# Design review of a nanobody against a GAF domain-containing protein

The nanobody covered a broad surface on its target, a GAF domain-containing protein from Gammaproteobacteria. That surface took in the N-terminal tail, helices from both ends of the chain, a neighbouring strand and a short polar loop.

Target sequence: MSFDITPSSTISGDSSAELATLLKQAEAVLSSETDYIANAANLSSLIFNAVEDLNWVGFYFLREDELVLGPFQGQLACTRINLGEGVCGKAFKGSESLLVNDVLNFDGHIACDAASRSEIVVPFYTQHYSGVLDVDSPEKDRFTPELLSFFEGVVSLYLQRL

Starting nanobody: QVQLQESGGGLVQPGGSLRLSCIASGRILYNYAFGWFRQVPGKERTFVSGIGWMSRITYYVNSVKGRFTISRDRAKNTVYLQMNSLKPEDTAVYYCAAKDLIFGDEYWGQGTQVTVSS

Here is the predicted structure of the unmutated complex.
């Protein structure tokens, strides 16, 4: 019996081995840079180009009392998000990652852009910078606990460079 | 690289309550999950409850749903298991565990004895 804190599931297209390889690639991309904007930009590009069926990947950073748009890939987005509002604001305020299988069923969803149907948000908090990584897909149920763990790993690597 | 230390075990009467704590030292990555497992002598260690470090998504084996609650406090690097309505069959050594959900590395505590007897 394997040590599995989450329910076992078969995930196609995003196997554990592929996600581990991509996380090592993210680590390599970050290895020679410490600027938080440059790294957020490269991570957004890496994720957007390597993970299928995404329509938006980007960062928001805390400025005073709101999340402000940082580097991203995808269509135009909201430039500012109030804390506690939308998936990003709720993840940040609640200090927890959120996996939303269908944003149309998410109370208080803010449609900053487009055809997003599912979403992952990973908040982060450091001595110097705080914010969220936000990842959207035009497909319902696109994200899995394994993908959530992968994006949490990306944020962990990002924080190590700050 | 993560070290885990459990506490809070002991002897309790049926129907009683205990709260287990697991303090983690070292760097806890966002993609870690924590769990409680238990082992009766001569049997394999079995899953009790789990929680994602950053996601706080919780899981429970059916025999403890409604009686046990797992939680975590990031500021204290601590995971808790609140055990209510304890039964003699809950008697076991309880282990805290952490797992890197991407690379599969596992970390285990030393265990704490919980004994439920009339």
């Amino acid at each position: 019996m394997s040590f599995d804190i989450t329910p076992s599931s078969t995930i196609s297209g995003d196997s554990s081995a592929e996600l581990a390889t991509l996380l090592k690639q993210a680590e390599a991309v970050l290895s020679s840079e410490t600027d938080y904007i440059a790294n957020a930009a490269n991570l957004s590009s890496l994720i957007f180009n390597a993970v299928e069926d995404l329509n938006w990947v980007g960062f928001y950073f805390l400025r005073e009392d709101e999340l402000v748009l940082g580097p991203f890939q995808g269509q135009l987005a909201c430039t500012r998000i109030n804390l506690g509002e939308g998936v990003c604001g709720k993840a940040f305020k609640g200090s927890e990652s959120l996996l939303v299988n269908d944003v149309l069923n998410f109370d208080g969803h803010i449609a900053c852009d487009a055809a997003s149907r599912s979403e992952i948000v990973v908040p982060f908090y450091t001595q110097h910078y705080s914010g969220v990584l936000d990842v959207d897909s035009p497909e319902k149920d696109r994200f899995t606990p394994e993908l959530l763990s992968f994006f949490e790993g990306v944020v962990s690597l990002y924080l190590q460079r700050l | 690289q993560v070290q885990l230390q459990e506490s809070g075990g002991g002897l309790v009467q049926p129907g009683g309550s205990l709260r287990l704590s697991c303090i983690a030292s070292g760097r806890i990555l966002y993609n870690y999950a924590f769990g409680w497992f238990r082992q009766v002598p001569g049997k394999e260690r079995t899953f009790v409850s789990g929680i994602g470090w950053m996601s706080r998504i919780t899981y429970y084996v059916n025999s403890v749903k409604g009686r046990f609650t797992i939680s975590r406090d990031r500021a204290k690097n601590t995971v808790y298991l609140q055990m209510n309505s304890l039964k003699p069959e809950d008697t076991a050594v309880y282990y805290c565990a952490a797992k890197d959900l991407i690379f599969g590395d596992e970390y285990w505590g030393q265990g704490t004895q919980v004994t439920v007897s009339s």

All structures and effects on binding described here were computed, not measured. Each candidate was made from the template, meaning the best design up to that point, and compared with it. Mutations are always in the binder, and numbering runs sequentially along each chain rather than following an antibody scheme.

1. Leu29Thr altered a CDR1 leucine that rested against the target's helical Ser156. The candidate was predicted to bind far more weakly, and it could not be placed reliably on the target. Threonine is shorter, more polar and branched near the backbone, so it may have supported the loop less well.

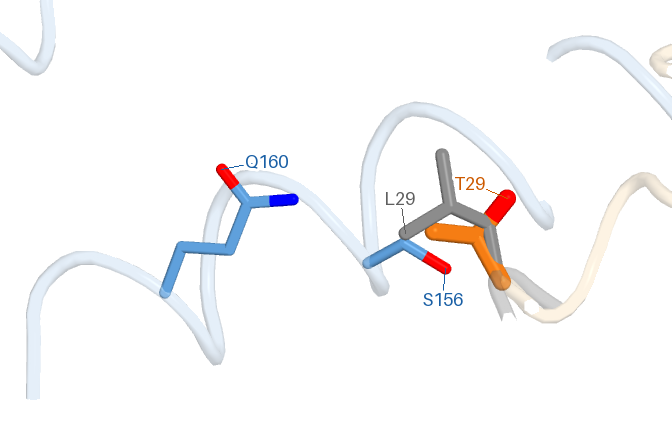
Leu29Thr near target Ser156 and Gln160, with the old side chain gray, the new one orange and target residues blue. Throughout, dashed lines are the polar contacts of just the one model drawn; the text follows the consensus of the predictions, so the two can differ.

2. Gly50Met/Met54Ala changed two CDR2 residues. Gly50 grazed target Ile5, while Met54 lay against target Pro123 and formed a main-chain hydrogen bond with target Ser97. Much worse binding was predicted, with no dependable pose. Alanine can still make a backbone bond, so lost side-chain packing or a poorly fitting Met50 seemed likelier causes, though neither mutation was tested alone.

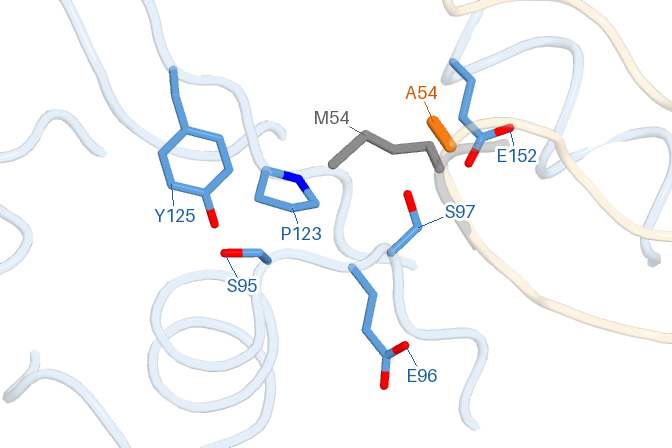
Met54Ala beside target Glu96, Ser97, Pro123 and Tyr125.

3. Gly35Ser/Tyr59Asn put polar residues near the target's tail, where Gly35 of CDR1 had brushed Ile5 and Tyr59 of CDR2 had covered Ile5 and Thr6. This candidate was expected to be a much weaker binder, and its position on the target was uncertain. Polar groups may have suited the surroundings of Ile5 poorly, but either mutation could have been responsible.

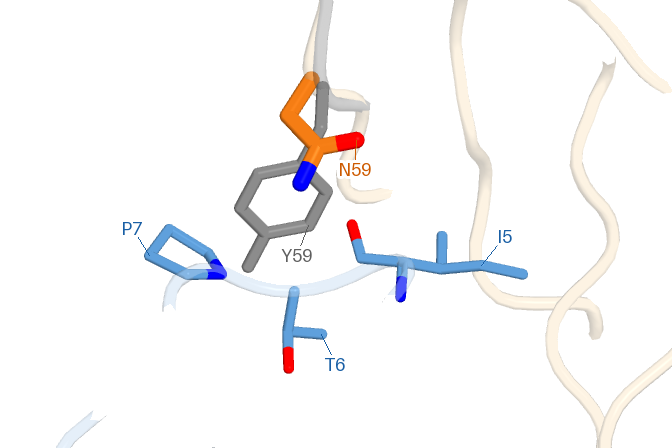
Tyr59Asn laid onto the template's pose, with target Ile5, Thr6 and Pro7.

4. Tyr59Ala removed the same ring from target Ile5 and Thr6, with no other change. The candidate was predicted to bind better and became the template. Ala59 kept only a glancing contact with Ile5. The ring was evidently dispensable, and removing it may have let the tail settle more comfortably against the nanobody.

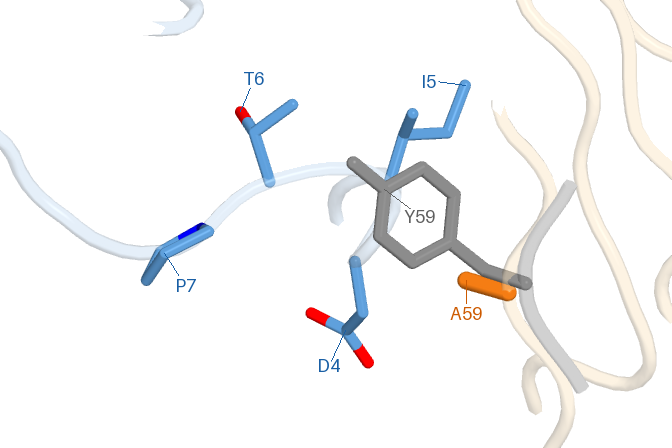
Tyr59Ala alongside the target's tail from Asp4 to Pro7.

5. Leu101Gly deleted a CDR3 side chain that leaned on target Ser149. The prediction was for far weaker binding. Gly101 hardly reached Ser149, binder Tyr30 lost contact with target Val122, and binder Arg74 lost its hydrogen bond to target Ser95. These distant changes suggested that a more flexible CDR3 had shifted the way this template sat on the target.

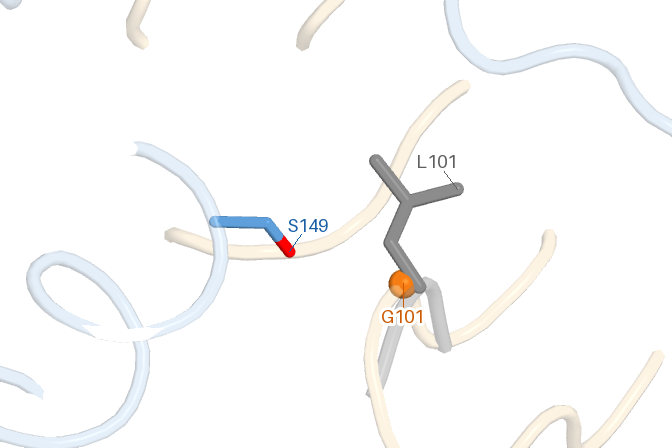
Leu101Gly next to target Ser149.

6. Ala33Ile/Ile102Val enlarged a CDR1 residue touching target Ile5 and shortened a CDR3 residue lodged against target Ala20, Leu23, Ser149 and Phe150. The pair was predicted to bind far worse. Ile33 still met Ile5, but Val102 held only Leu23. Binder Phe103 and Tyr30 lost target Ala20 and Val122, respectively, and binder Arg74 moved its hydrogen bond to the backbone of target Ser95. Thinner packing across the helices was a plausible cause.

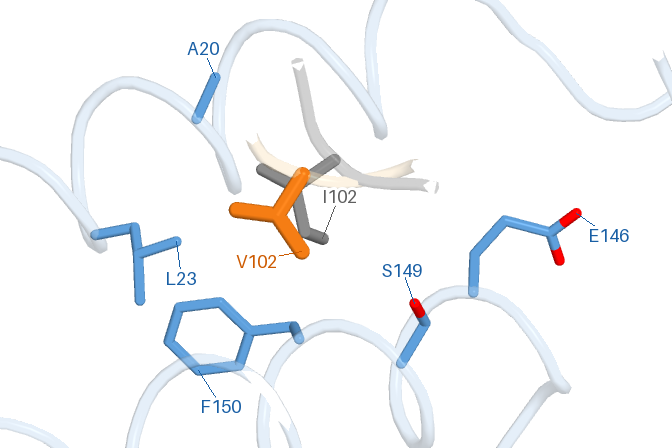
Ile102Val among target Ala20, Leu23, Ser149 and Phe150.

7. Gly50Phe placed an aromatic ring where glycine had only skimmed target Ile5. Predicted binding was essentially unchanged, so the template was kept. Phe50 reached target Phe3 and Ile5, while binder Ala33 lost its contact with Ile5. The position had room for a large side chain, but the new packing apparently just replaced the old.

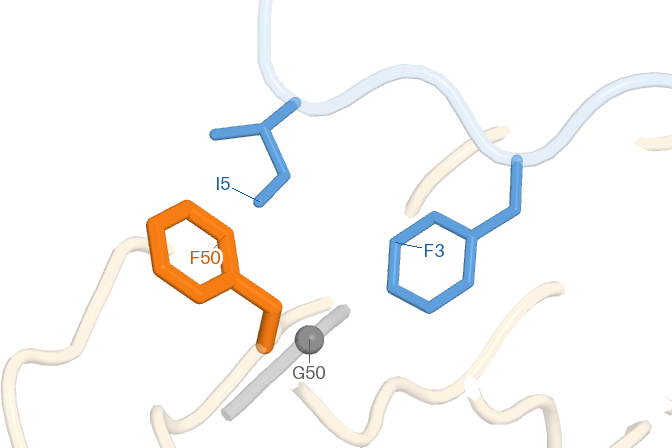
Gly50Phe with target Phe3 and Ile5.

8. Arg27Gln/Leu29Ser/Gly35Leu/Lys99Asp involved two parts of the site. On the target's helix, binder Arg27 had hydrogen-bonded to Gln160 and Leu29 had touched Ser156. At the tail, Lys99 had lain against target Phe3, with Gly35 just in reach of it. A much weaker binder was expected, and no trustworthy complex emerged. As in candidate 1, a small polar residue at position 29 may have hurt, as may a carboxylate near Phe3.

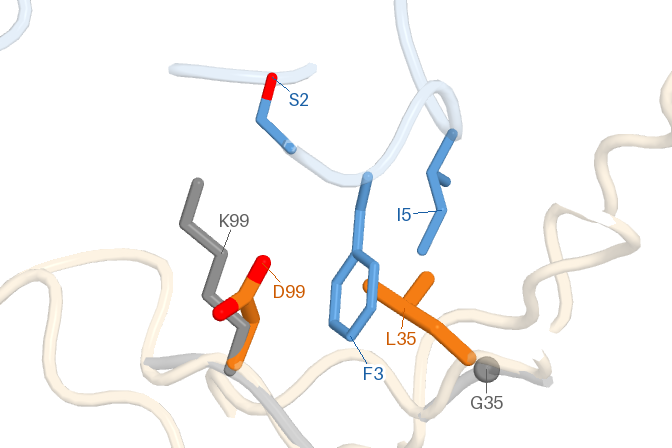
Lys99Asp and Gly35Leu laid onto the template's pose, near target Ser2, Phe3 and Ile5.

9. Gly52Ile/Ser55Thr/Ala97Leu/Leu101Gln spanned CDR2 and CDR3. Gly52 had no steady partner, and Ser55 lightly touched target Glu96, Ser97, Leu148 and Glu152. Ala97 sat against target Phe3, and Leu101 against target Ser149. The candidate was predicted to bind far more weakly, without a reliable pose. Added bulk at closely fitted positions was a possible reason, but the effects could not be separated.

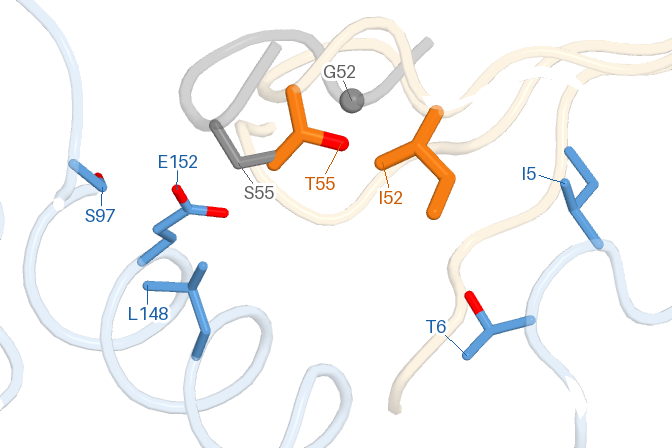
Ser55Thr and Gly52Ile with target Ile5, Ser97, Leu148 and Glu152.

10. Ser55Thr alone added a methyl group to the serine bordering target Glu96, Ser97, Leu148 and Glu152. That was enough for a prediction of far worse binding and an uncertain pose, so it could also have accounted for candidate 9. The serine's faint contacts did not explain so large an effect. Branching may have crowded the site or strained the CDR2 turn.

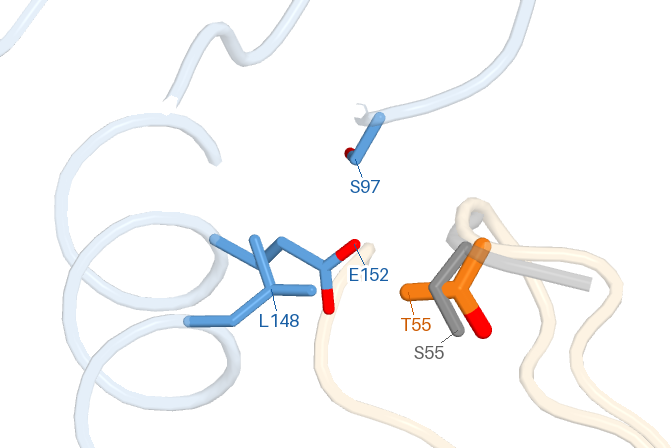
Ser55Thr near target Ser97, Leu148 and Glu152.

11. Ala33Ile/Arg56Asn/Leu101Gly/Ile102Val combined the mutations of candidates 5 and 6 with replacement of Arg56, a CDR2 residue salt-bridged to target Glu96. The other three residues had contacted target Ile5 and the helical patch around Leu23 and Ser149. The combination was expected to be a stronger binder, and all four mutations entered the template. Asn56 lay against Glu96 and hydrogen-bonded to it, Ile33 met Ile5, and Gly101 grazed Ser149. Val102 now held target Ala20, Leu23 and Ser149, while binder Arg74 rested on target Ser95 and switched to bonding its backbone. The shorter Asn56 may have allowed a seating that suited the trimmed CDR3, but it was never tested alone. Mutations that were unfavorable in one setting had proved acceptable in another.

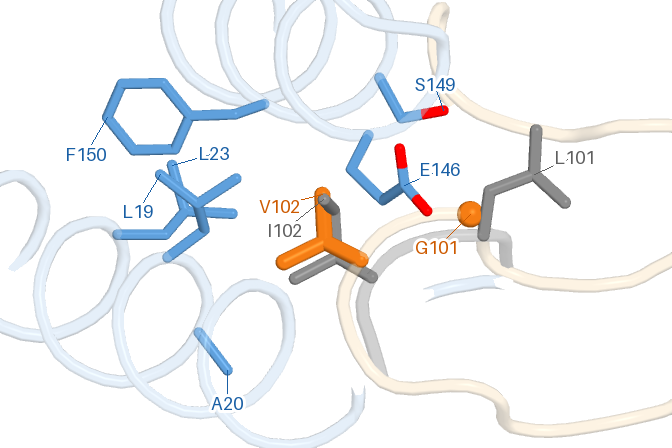
Ile102Val and Leu101Gly facing target Ala20, Leu23, Ser149 and Phe150.

12. Tyr30Trp enlarged a CDR1 ring nestled among target Val122, Phe124, Glu152, Val155 and Leu159, in a residue whose backbone bonded to target Ser156. Binding was predicted to be much weaker. Trp30 kept that bond and added one to the backbone of target Pro123, but of its packing partners only Glu152 remained. Binder Val102 gained target Phe150. The indole probably did not fit the hydrophobic pocket between strand and helix.

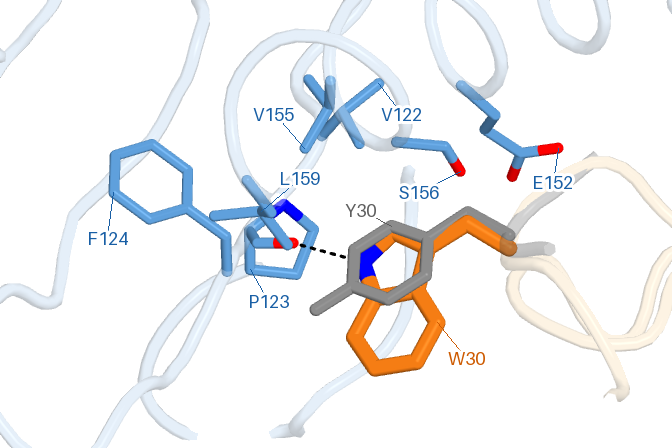
Tyr30Trp amid target Val122, Pro123, Phe124, Glu152 and Leu159.

13. Arg27Ser/Tyr30Trp/Asn31Tyr/Gly50Asp joined the same pocket mutation to three others. Arg27 had touched target Gln160, Asn31 had fitted against target Ser149, Glu152 and Gly153, and Gly50 had brushed target Ile5. This candidate was predicted to bind far worse and had no well-defined placement. Trp30 may have been cause enough, and a bulky Tyr31 against the helix could have added to the problem.

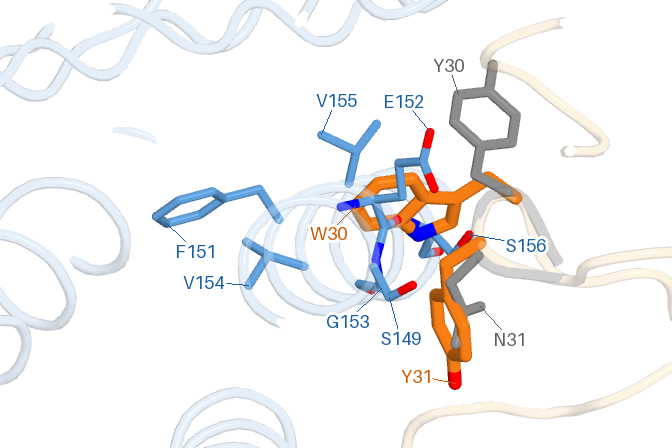
Tyr30Trp and Asn31Tyr laid onto the template's pose, beside target Ser149, Glu152, Gly153 and Ser156.

14. Tyr30Pro took the aromatic ring out of the target pocket lined by Val122, Phe124 and Val155. The result was expected to be a far weaker binder. Pro30 touched only target Ser156 and Leu159 and, lacking an amide hydrogen, no longer made the backbone bond. Binder Arg27 and Leu29 picked up Leu159, but binder Asn56 and Arg74 lost their hydrogen bonds to the target's polar loop. Together with candidate 12, this suggested that Tyr30 anchored the interface through a close fit.

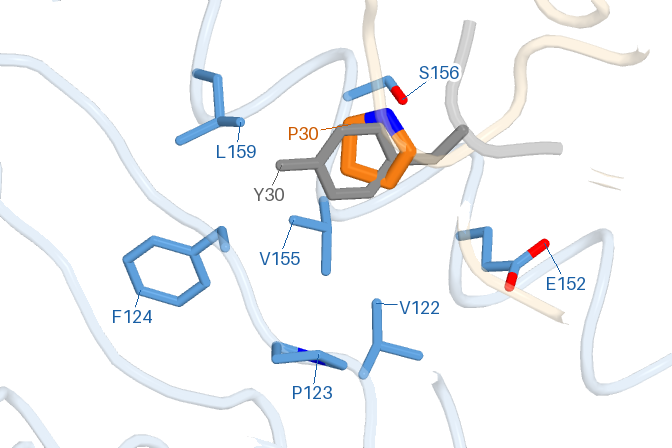
Tyr30Pro with target Val122, Phe124, Ser156 and Leu159.

15. Ile33Gly/Phe34Tyr removed a side chain resting on target Ile5 and added a hydroxyl to a ring in marginal contact with target Phe3 and Ile5. Much weaker binding was predicted. Both new residues only skimmed Ile5, and binder Val102 lost target Ser149. Reduced hydrophobic cover for the tail or a disturbed base of CDR1 could each have been the reason.

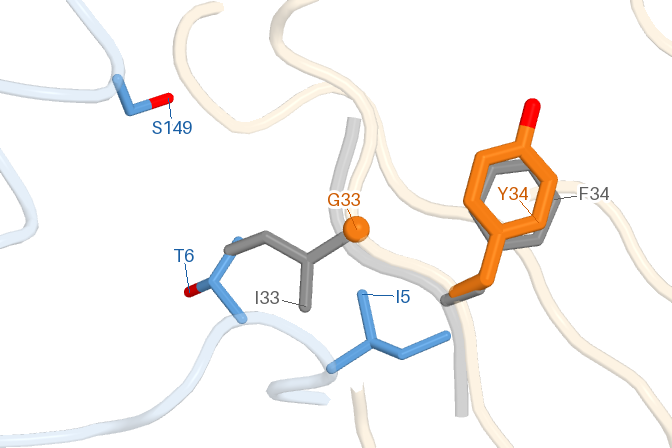
Ile33Gly and Phe34Tyr near target Ile5, Thr6 and Ser149.

16. Gly50Ser/Gly52Arg gave side chains to two CDR2 glycines, the first just touching target Ile5 and the second without a lasting contact. The candidate was predicted to bind more tightly and was carried forward as the template. Arg52 lay along target Leu148 and hydrogen-bonded to target Ser149, whereas Ser50 had no steady partner. Binder Ile33 gained target Phe3 and binder Ser55 gained target Ser97, although binder Met54 left target Pro123. Arginine's long stem and polar tip plausibly suited this mixed surface, but an indirect contribution from Ser50 could not be excluded.

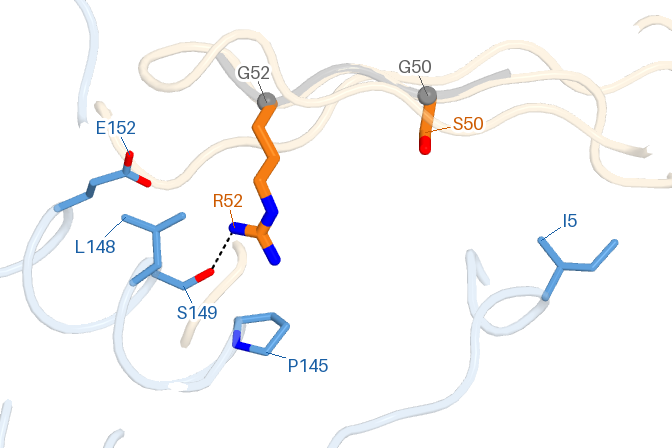
Gly52Arg and Gly50Ser with target Ile5, Leu148, Ser149 and Glu152.

17. Asn31Lys/Met54Phe/Asn56Ser/Phe103Leu altered all three CDRs. Asn31 had met the target helix around Gly153, Met54 and Asn56 had hydrogen-bonded to target Ser97 and Glu96, and Phe103 had covered target Ala20, Leu23 and Lys24. The candidate was expected to be a much weaker binder, and its pose was too uncertain to interpret. Disturbing several patches together may have been too much, though no single cause could be identified.

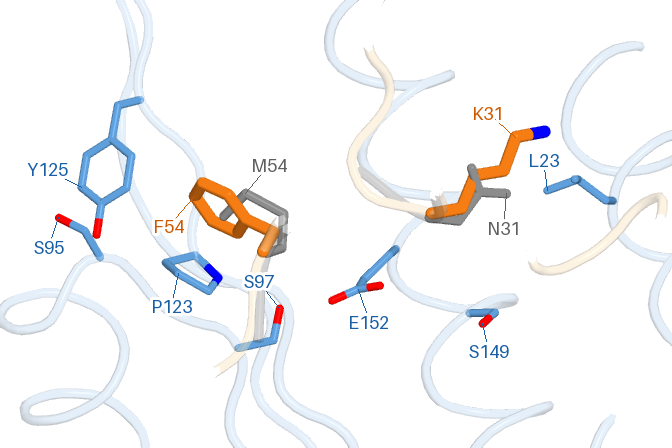
Met54Phe and Asn31Lys with target Ser97, Pro123, Ser149 and Glu152.

18. Arg52Trp/Ser55Gln replaced the arginine on target Leu148 and Ser149 and the serine against target Ser97. It was predicted to bind far worse, with no reliable placement. A rigid indole probably could not reproduce the arginine's reach, and glutamine, like threonine earlier, may have been too large for position 55.

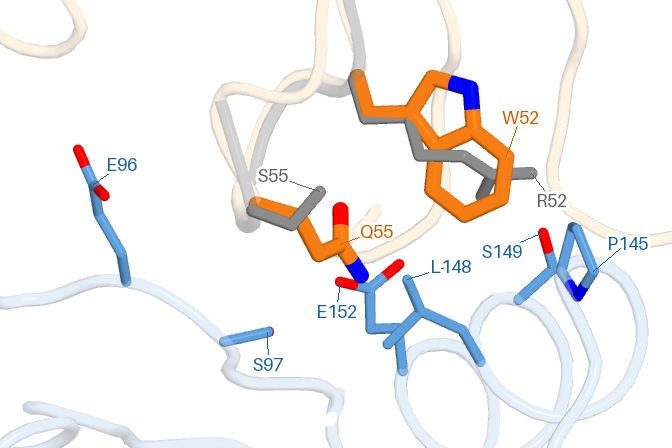
Arg52Trp and Ser55Gln laid onto the template's pose, near target Ser97, Leu148 and Ser149.

Candidate 16 was the best design overall. It carried Ala33Ile/Gly50Ser/Gly52Arg/Arg56Asn/Tyr59Ala/Leu101Gly/Ile102Val, had a confidently modelled interface and was predicted to bind far better than the starting nanobody.

Final nanobody: QVQLQESGGGLVQPGGSLRLSCIASGRILYNYIFGWFRQVPGKERTFVSSIRWMSNITAYVNSVKGRFTISRDRAKNTVYLQMNSLKPEDTAVYYCAAKDGVFGDEYWGQGTQVTVSS

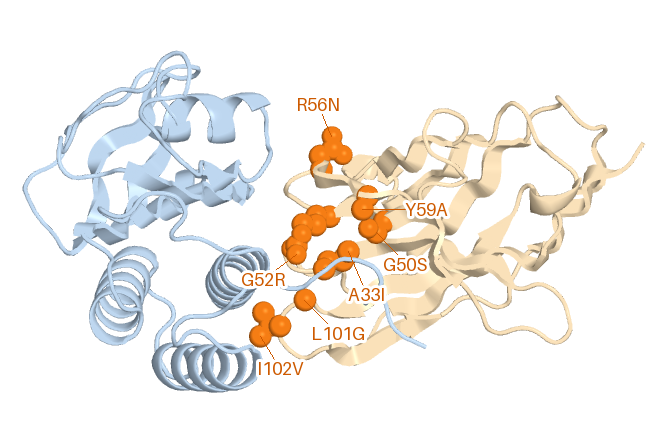
The final complex, with the target pale blue, the binder pale orange and side chains that differ from the start as orange spheres.

The predictions favored a binder with tyrosine at position 30, filling the pocket between the target's strand and C-terminal helix, flanked by Leu29 and Asn31. Hydrophobic residues at binder positions 102 and 103 covered the helical patch around target Ala20 and Leu23. The target's tail lay on a largely nonpolar bed, with its Phe3 against binder Ile33, Phe37, Ala97 and Lys99, and its Ile5 against binder Phe47 and Val61. Nearby, alanine was preferred to tyrosine at position 59.

The target loop from Ser95 to Ser97 took polar partners: the binder's Asn56, Arg72, Arg74 and Met54 backbone. The favored design also reached target Leu148 and Ser149 through Arg52, introduced together with Ser50.

The predictions argued against tryptophan or proline at position 30, small polar residues at 29 and enlargement of Ser55, while a ring at 50 brought no net gain. Gly101 and Val102 were favored only as part of a set with Ile33 and Asn56, so those four are best kept together.